Interviewer: The target is a glutaredoxin from an unclassified Mesorhizobium: MRKIEIYGRQGCTPCANAKKFCAEHGFNFVYRDVIEDPQARAEMLARNPKATTVPQIFIGDTLVGGYAELSGRPLNELQQMIGE

The starting antibody Fv, with each chain numbered sequentially, is: VH: EVQLQESGPSLVKPSQTLSLTCSVTGDSITRNYWSWIRKFPGNKLEYMGYISKKGHTYYHPSLKSRISITRDTSKNQYYLQLNSVTTEDTATYYCARYDFEYWGQGTSVTVSS VL: DIVLTQSPATLSVTPGDSVSLSCRASQSVGNHLHWYQQKSHESPRLLIKYTNELASGIPSRFSGSGSGTDFTLSINSVETEDFGMYFCQQEDLDFYTFGGGTKLEIK

Predicted structure:
Amino acid sequence: MRKIEIYGRQGCTPCANAKKFCAEHGFNFVYRDVIEDPQARAEMLARNPKATTVPQIFIGDTLVGGYAELSGRPLNELQQMIGE
Amino acid sequence: EVQLQESGPSLVKPSQTLSLTCSVTGDSITRNYWSWIRKFPGNKLEYMGYISKKGHTYYHPSLKSRISITRDTSKNQYYLQLNSVTTEDTATYYCARYDFEYWGQGTSVTVSS
Amino acid sequence: DIVLTQSPATLSVTPGDSVSLSCRASQSVGNHLHWYQQKSHESPRLLIKYTNELASGIPSRFSGSGSGTDFTLSINSVETEDFGMYFCQQEDLDFYTFGGGTKLEIK
């Protein structure tokens, strides 16, 4: 079972929407603050060197993208990516 | 209500250090990020940098060798220091919360001999 | 570096006119584009965040649209209090960039 990881920061509306989307659908997630946690920032950039914005959302090792990409996927595809 | 107020000198000589204070009321400086922005003659805005809730700083690369942003949490203030100023640093300086919904009134700084 | 180009530099209108202000980015910024108003002797005021999200307390005559590299701020029926400077601003993780501004002035 793969987890959703959301790299984000305070004051980021799409970051908050991603968390809300996951909570509303019962998806477990981990939130990483890339401003206050330098290791999270380094990890995010290692996983997606092209990242210039937040959120950066992963399911397991797969980059989903930002909030638009997360919320625009059919729920059955997201559930398959999580492995349930 | 969140309020920010800049203070400091209005005139600085070339090669000196510009030092500004932002006093914050209505919010704790440890609960948000806090920024410095400046507006040049001709209405060009430049983002200078921020200090985070835990005190991590980010500086615009063009300023990184001369800028320092610090804070004093007991006074609920944060500070800008800009070293080795030139006349090109003449601007109105603003402090602002990270989301840019609250700004200080701005303080005009002239760099001149 | 991302460059934001605002056009026109100056827009002269009569109160009651509807106007559109353009901001073009040198590379895609997704929807991470924000708009500010600055009147004479005032601090900038956030109008629109994330392309089309109206900031708190901003009148509904303001709206934003666009994506990627092309963005528009629209003012439906300009009021006398709307004259001043308008700036777009892109947000990336480390680099916030402002456009050069559009001056909205009375005709």

Designer: All structures and effects on binding here are a model's predictions, and none has been measured.

Interviewer: The first trial is H:Tyr98→Asp, in the heavy chain's CDR-H3. What happens?

Designer: It ranks about level with the starting design, which remains the incumbent. H:Tyr98 hydrogen-bonds to the target's Gln10 and lies against Gln10 and Gly11. Aspartate gives that up for a salt bridge with the target's Arg9, which H:Tyr33 now also touches. However, L:Glu91 on the light chain loses its own bridge to Arg9, so the arginine may simply be exchanging one acidic partner for another.

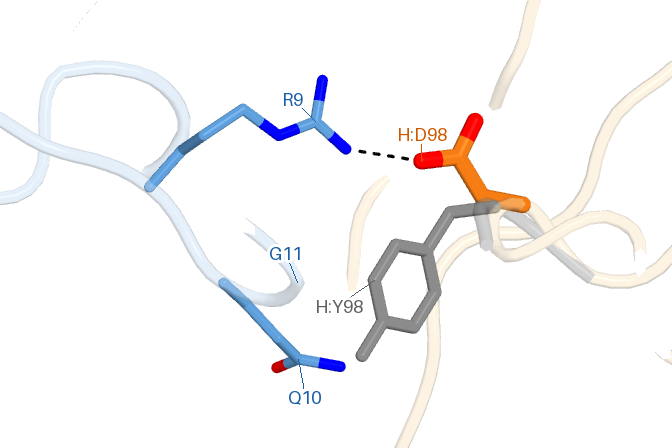
H:Tyr98→Asp beside target Arg9, Gln10 and Gly11, with the old side chain gray, the new one orange and the target's residues blue. In every panel, a dashed line is a polar contact in that particular model; some don't hold up in repeat predictions, and the text doesn't count them.

Interviewer: What about H:Tyr98→Thr?

Designer: Again the ranking hardly moves, and the tyrosine stays. The short threonine makes no lasting contact with the target. Since the hydrogen bond and packing disappear at no clear cost, H:Tyr98 seems to contribute little.

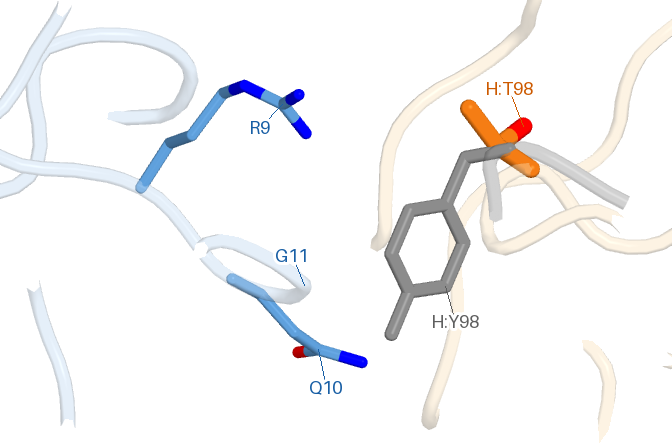
H:Tyr98→Thr, shown with target Arg9, Gln10 and Gly11.

Interviewer: How does H:Lys53→Asp, in CDR-H2, fare?

Designer: It ranks far worse and is dropped. H:Lys53 hydrogen-bonds to the target's Gln10, rests against Gln10 and Glu36, and makes a backbone hydrogen bond to Glu36. With aspartate, the model cannot place the antibody with confidence, so there are no new contacts to trust. A plausible cause is that a short, negative side chain loses the reach to Gln10 and repels Glu36.

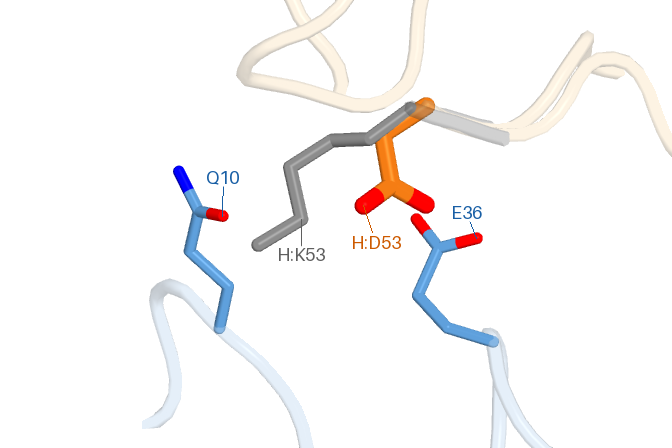
H:Lys53→Asp, with the variant overlaid on the earlier design's pose near target Gln10 and Glu36.

Interviewer: And H:His56→Tyr, in the same loop?

Designer: That ranks better and becomes the incumbent. Histidine sits against the target's Glu36 and Pro38 and hydrogen-bonds to the Glu36 backbone. Tyrosine keeps both packing contacts without the hydrogen bond. Aromatic rings often stack well on proline, so I infer that the larger ring covers this patch well enough to outweigh the lost bond.

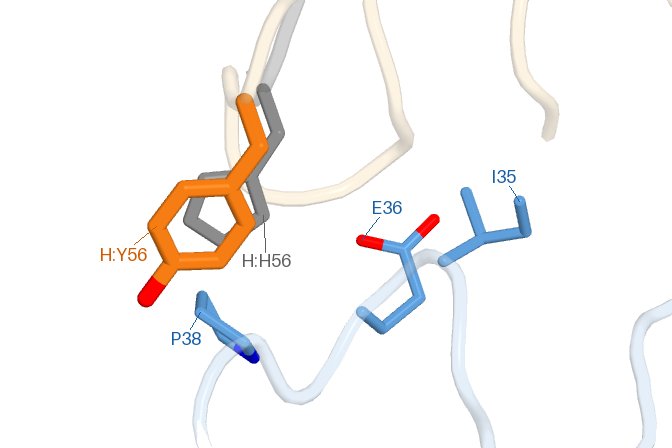
H:His56→Tyr alongside target Ile35, Glu36 and Pro38.

Interviewer: The next trial combines H:Tyr33→Ile in CDR-H1, H:Tyr98→Asp and L:Leu93→Ile in CDR-L3. Where does it land?

Designer: It ranks better than the incumbent, and all three substitutions carry forward. In the incumbent, H:Tyr33 hydrogen-bonds to the target's Arg9 and the backbone of Gln10, whereas isoleucine makes a nonpolar contact with Ile35. H:Asp98 again trades Gln10 for a salt bridge to Arg9. L:Glu91 loses its bridge, while L:Tyr96 gains a hydrogen bond to that arginine and H:Lys53 gains packing against Gln10.

L:Leu93 lies against the target's Arg41 and Met44, with a backbone-to-backbone hydrogen bond to Thr52. Isoleucine keeps that bond, nestles against Met44, Thr52 and Thr53, and adds a backbone hydrogen bond to Arg9. The branched side chains may fit these surfaces more closely, but no single substitution can take the credit, and H:Asp98 alone made no difference earlier.

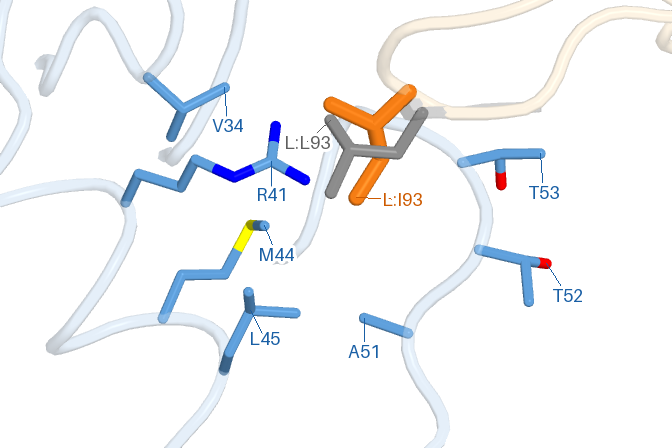
L:Leu93→Ile among target Val34, Arg41, Met44, Leu45, Ala51, Thr52 and Thr53.

Interviewer: What comes of L:Val29→Ile with L:Gly30→Phe, in CDR-L1?

Designer: The pair ranks about the same, and neither is adopted. Neither original residue has a stable contact with the target. L:Ile29 has none either, and L:Phe30 only grazes the target's Thr53, so the added bulk finds little to rest on.

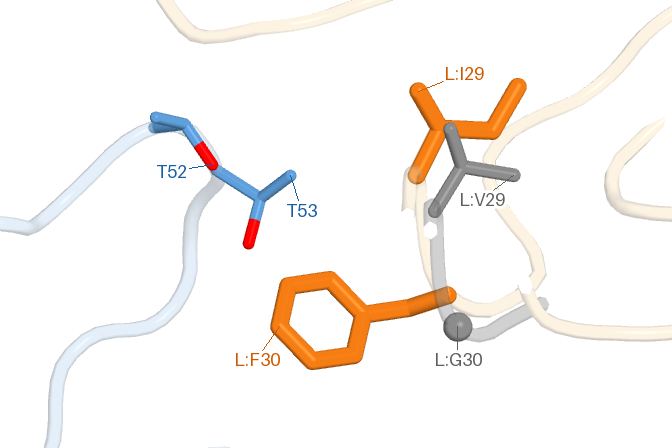
L:Val29→Ile and L:Gly30→Phe near target Thr52 and Thr53.

Interviewer: Suppose L:Val29→Ile and L:Gly30→Phe are joined by H:Arg31→Lys, in CDR-H1.

Designer: There is still no real change in rank, and the incumbent holds. Arginine and lysine at H:31 are both positive, and both just brush the target's Gln10. As before, L:Ile29 makes no firm contact and L:Phe30 skims Thr53.

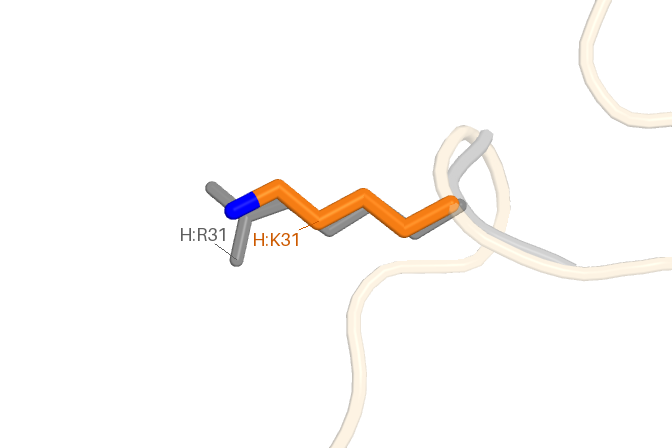
H:Arg31→Lys, with no target residue near enough to be drawn.

Interviewer: How about H:Ile33→Leu together with H:Lys53→Ser?

Designer: This trial ranks worse, so both are discarded. Leucine keeps the contact with the target's Ile35 and also touches Gln10. Serine retains the backbone hydrogen bond to Glu36 and adds another bond to that residue, but it loses lysine's bond to Gln10 and its packing against both. Losing the long, positive side chain could be the cost, though the leucine may share the blame.

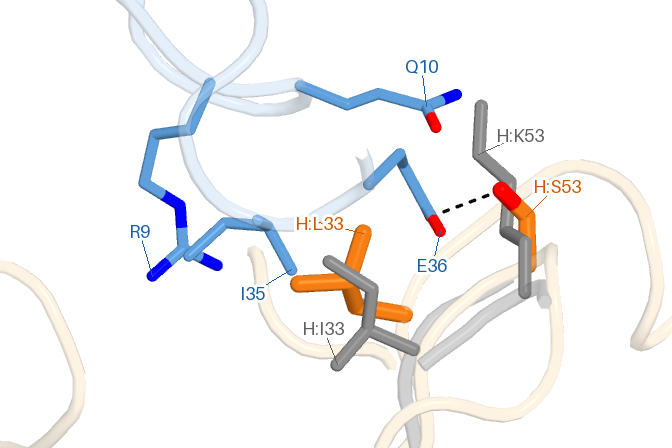
H:Ile33→Leu and H:Lys53→Ser with target Arg9, Gln10, Ile35 and Glu36.

Interviewer: What does L:Asp92→Gly do in CDR-L3?

Designer: It leaves the ranking essentially unchanged and is not kept. Both residues make only glancing contact with the target's Thr52. Nearby, L:His32 gains a hydrogen bond to the backbone of the target's Val54, and L:Ile93 comes to rest against Val54. The contacts don't explain why those additions bring no benefit.

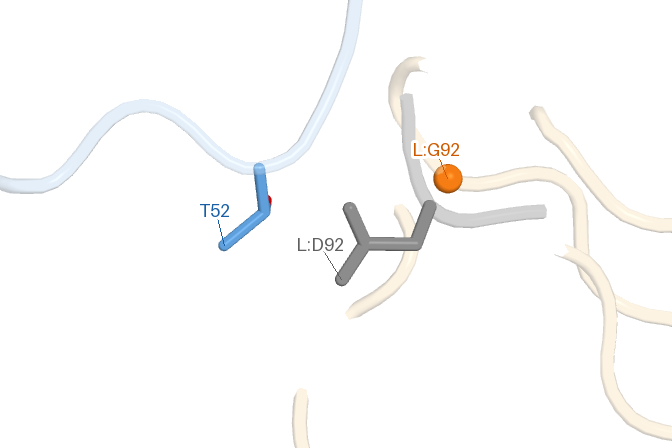
L:Asp92→Gly next to target Thr52.

Interviewer: And H:Arg31→Lys by itself?

Designer: It ranks level with the incumbent, so arginine stays. The faint contact with the target's Gln10 becomes a backbone hydrogen bond. Such a bond needs no particular side chain, and here it brings no evident advantage.

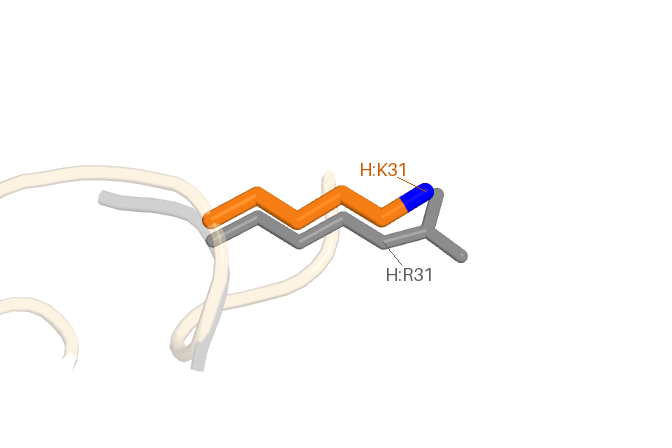
H:Arg31→Lys in close-up, with no target residue within drawing range.

Interviewer: Where does H:Tyr56→Lys come out?

Designer: It ranks worse, and tyrosine is retained. The ring covers the target's Glu36 and Pro38, while lysine touches only Pro38. A positive charge might seem suited to a nearby glutamate, but no salt bridge appears. Taken with the histidine result, this suggests that the position rewards a broad ring more than a polar partner for Glu36.

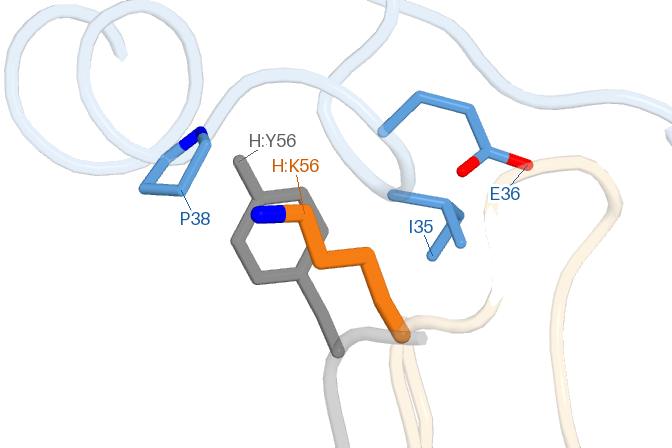
H:Tyr56→Lys beside target Ile35, Glu36 and Pro38.

Interviewer: What is the effect of H:Ser52→Pro, also in CDR-H2?

Designer: The design ranks far worse and is set aside. Serine hydrogen-bonds to the target's Glu36, whereas proline has no donor and only brushes Ile35. H:Tyr56 also loses its packing against Glu36. Proline restricts the backbone, so it may distort the loop as well as remove a bond.

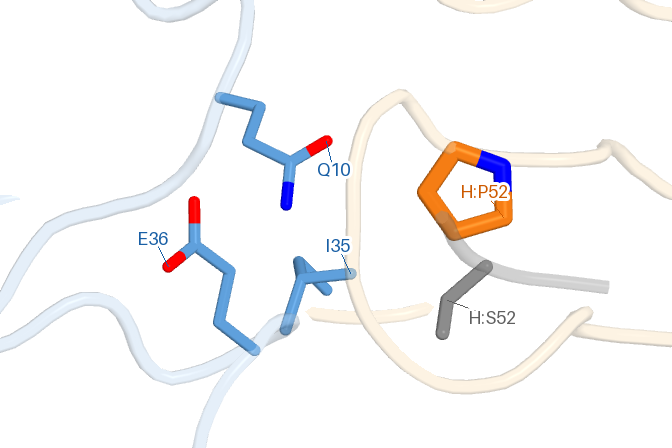
H:Ser52→Pro with target Gln10, Ile35 and Glu36.

Interviewer: What if H:Lys53→Ser is paired with H:Tyr56→His?

Designer: Together they rank worse, leaving the incumbent in place. This time serine keeps both the hydrogen bond to the target's Gln10 and the backbone bond to Glu36, but lysine's packing against them is gone. Histidine touches and hydrogen-bonds to Glu36 while losing Pro38, and H:Ile33 picks up contact with Gln10. Hydrogen bonds apparently do not make up for the lost packing. Histidine already ranked below tyrosine, though, so serine's share is uncertain.

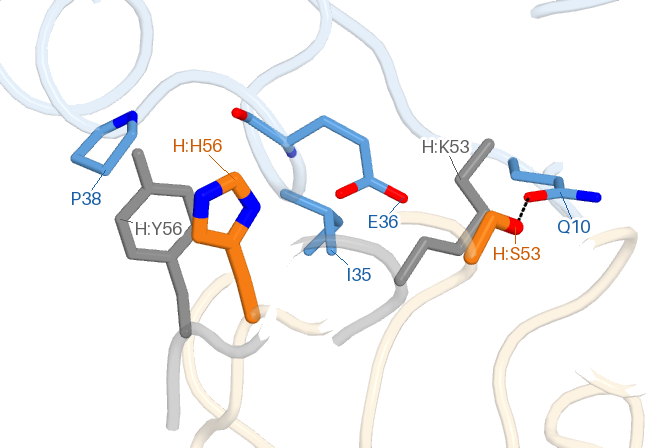
H:Lys53→Ser and H:Tyr56→His around target Gln10, Ile35, Glu36 and Pro38.

Interviewer: How does L:Gly30→Phe do with L:Asn31→Val, its neighbor in CDR-L1?

Designer: This pair ranks better and gives a new incumbent. Neither old residue holds a contact with the target. Now L:Phe30 settles against the target's Thr53, and L:Val31 lightly touches Pro14. Elsewhere, H:Tyr58 gains packing on Arg41, L:Tyr50 reaches Cys12, and L:His32 hydrogen-bonds to the Val54 backbone, while L:Ile93 loses its backbone bond to Arg9.

Phenylalanine only grazed Thr53 when it came with L:Ile29, so valine may help seat the loop. Neither substitution is tested alone, so the gain belongs to the pair.

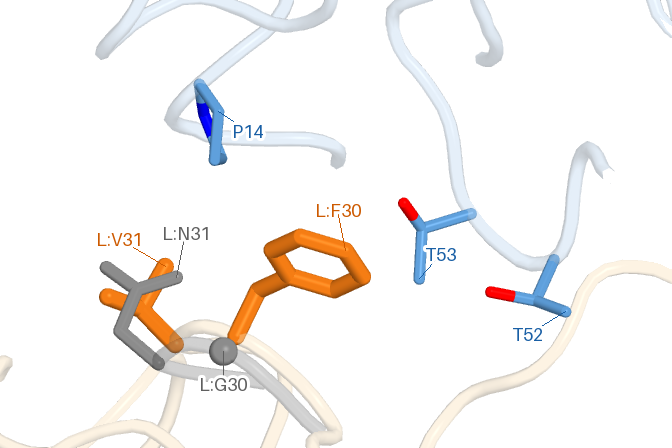
L:Gly30→Phe and L:Asn31→Val near target Pro14, Thr52 and Thr53.

Interviewer: And H:Arg31→Lys on this incumbent?

Designer: It ranks no differently to speak of, and arginine remains. Neither residue makes a sustained contact with the target, which fits a position at the edge of the interface.

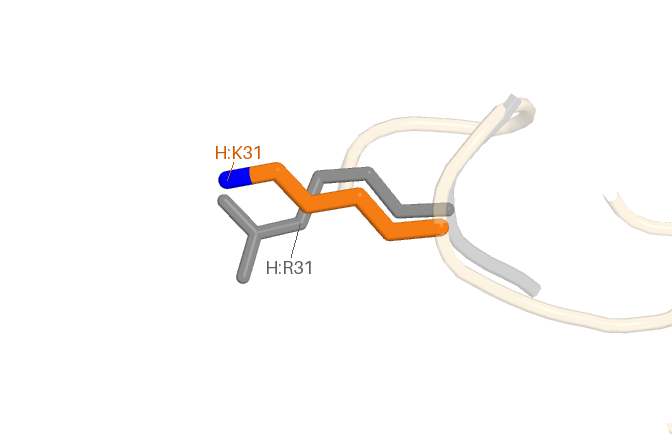
H:Arg31→Lys on the updated design, with no target residue close enough to show.

Interviewer: Which design is best overall?

Designer: The one carrying H:Tyr33→Ile, H:His56→Tyr, H:Tyr98→Asp, L:Gly30→Phe, L:Asn31→Val and L:Leu93→Ile. It ranks far better than the start, and its interface is predicted with confidence.

Its sequence is: VH: EVQLQESGPSLVKPSQTLSLTCSVTGDSITRNIWSWIRKFPGNKLEYMGYISKKGYTYYHPSLKSRISITRDTSKNQYYLQLNSVTTEDTATYYCARDDFEYWGQGTSVTVSS VL: DIVLTQSPATLSVTPGDSVSLSCRASQSVFVHLHWYQQKSHESPRLLIKYTNELASGIPSRFSGSGSGTDFTLSINSVETEDFGMYFCQQEDIDFYTFGGGTKLEIK

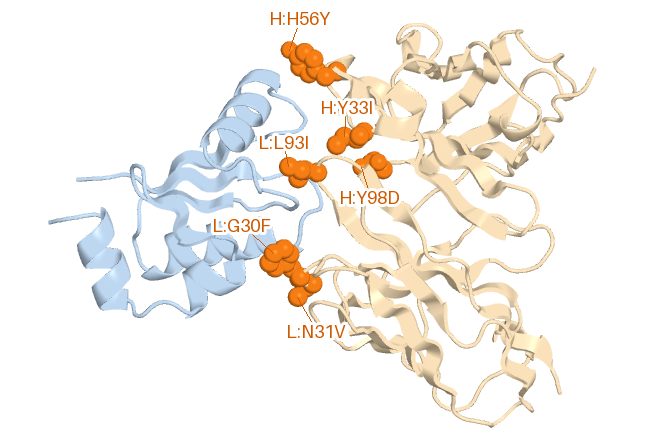
The whole final complex, with the target pale blue, the binder pale orange and the side chains that differ from the start as orange spheres.

Interviewer: So what does this target want from a binder?

Designer: The predictions most clearly favor a close fit of CDR-H2 around the target's Glu36. That means a small hydrogen-bond donor at H:52, a long, positive side chain at H:53 that also reaches Gln10, and a broad aromatic ring at H:56 over Glu36 and Pro38. The backbone of H:Lys54 adds a bond to Glu36, and H:Asn32 bonds to Gln10.

They also favor nonpolar packing, although that evidence comes from combined substitutions. H:Ile33 joins H:Tyr50 on the target's Ile35, L:Ile93 lies against Met44, Leu45 and Ala51 through Thr53, and L:Phe30 meets Thr53 with L:Val31 beside it. In the best design, acids pair with the target's arginines, H:Asp98 with Arg9 and L:Asp94 with Arg41, though H:98 also tolerates tyrosine or threonine.

The predictions argue against proline at H:52, aspartate at H:53 and lysine at H:56, and less certainly against serine at H:53. The substitutions tried at H:31, L:29 and L:92 offer little, and an extra hydrogen bond alone is no promise of stronger predicted binding.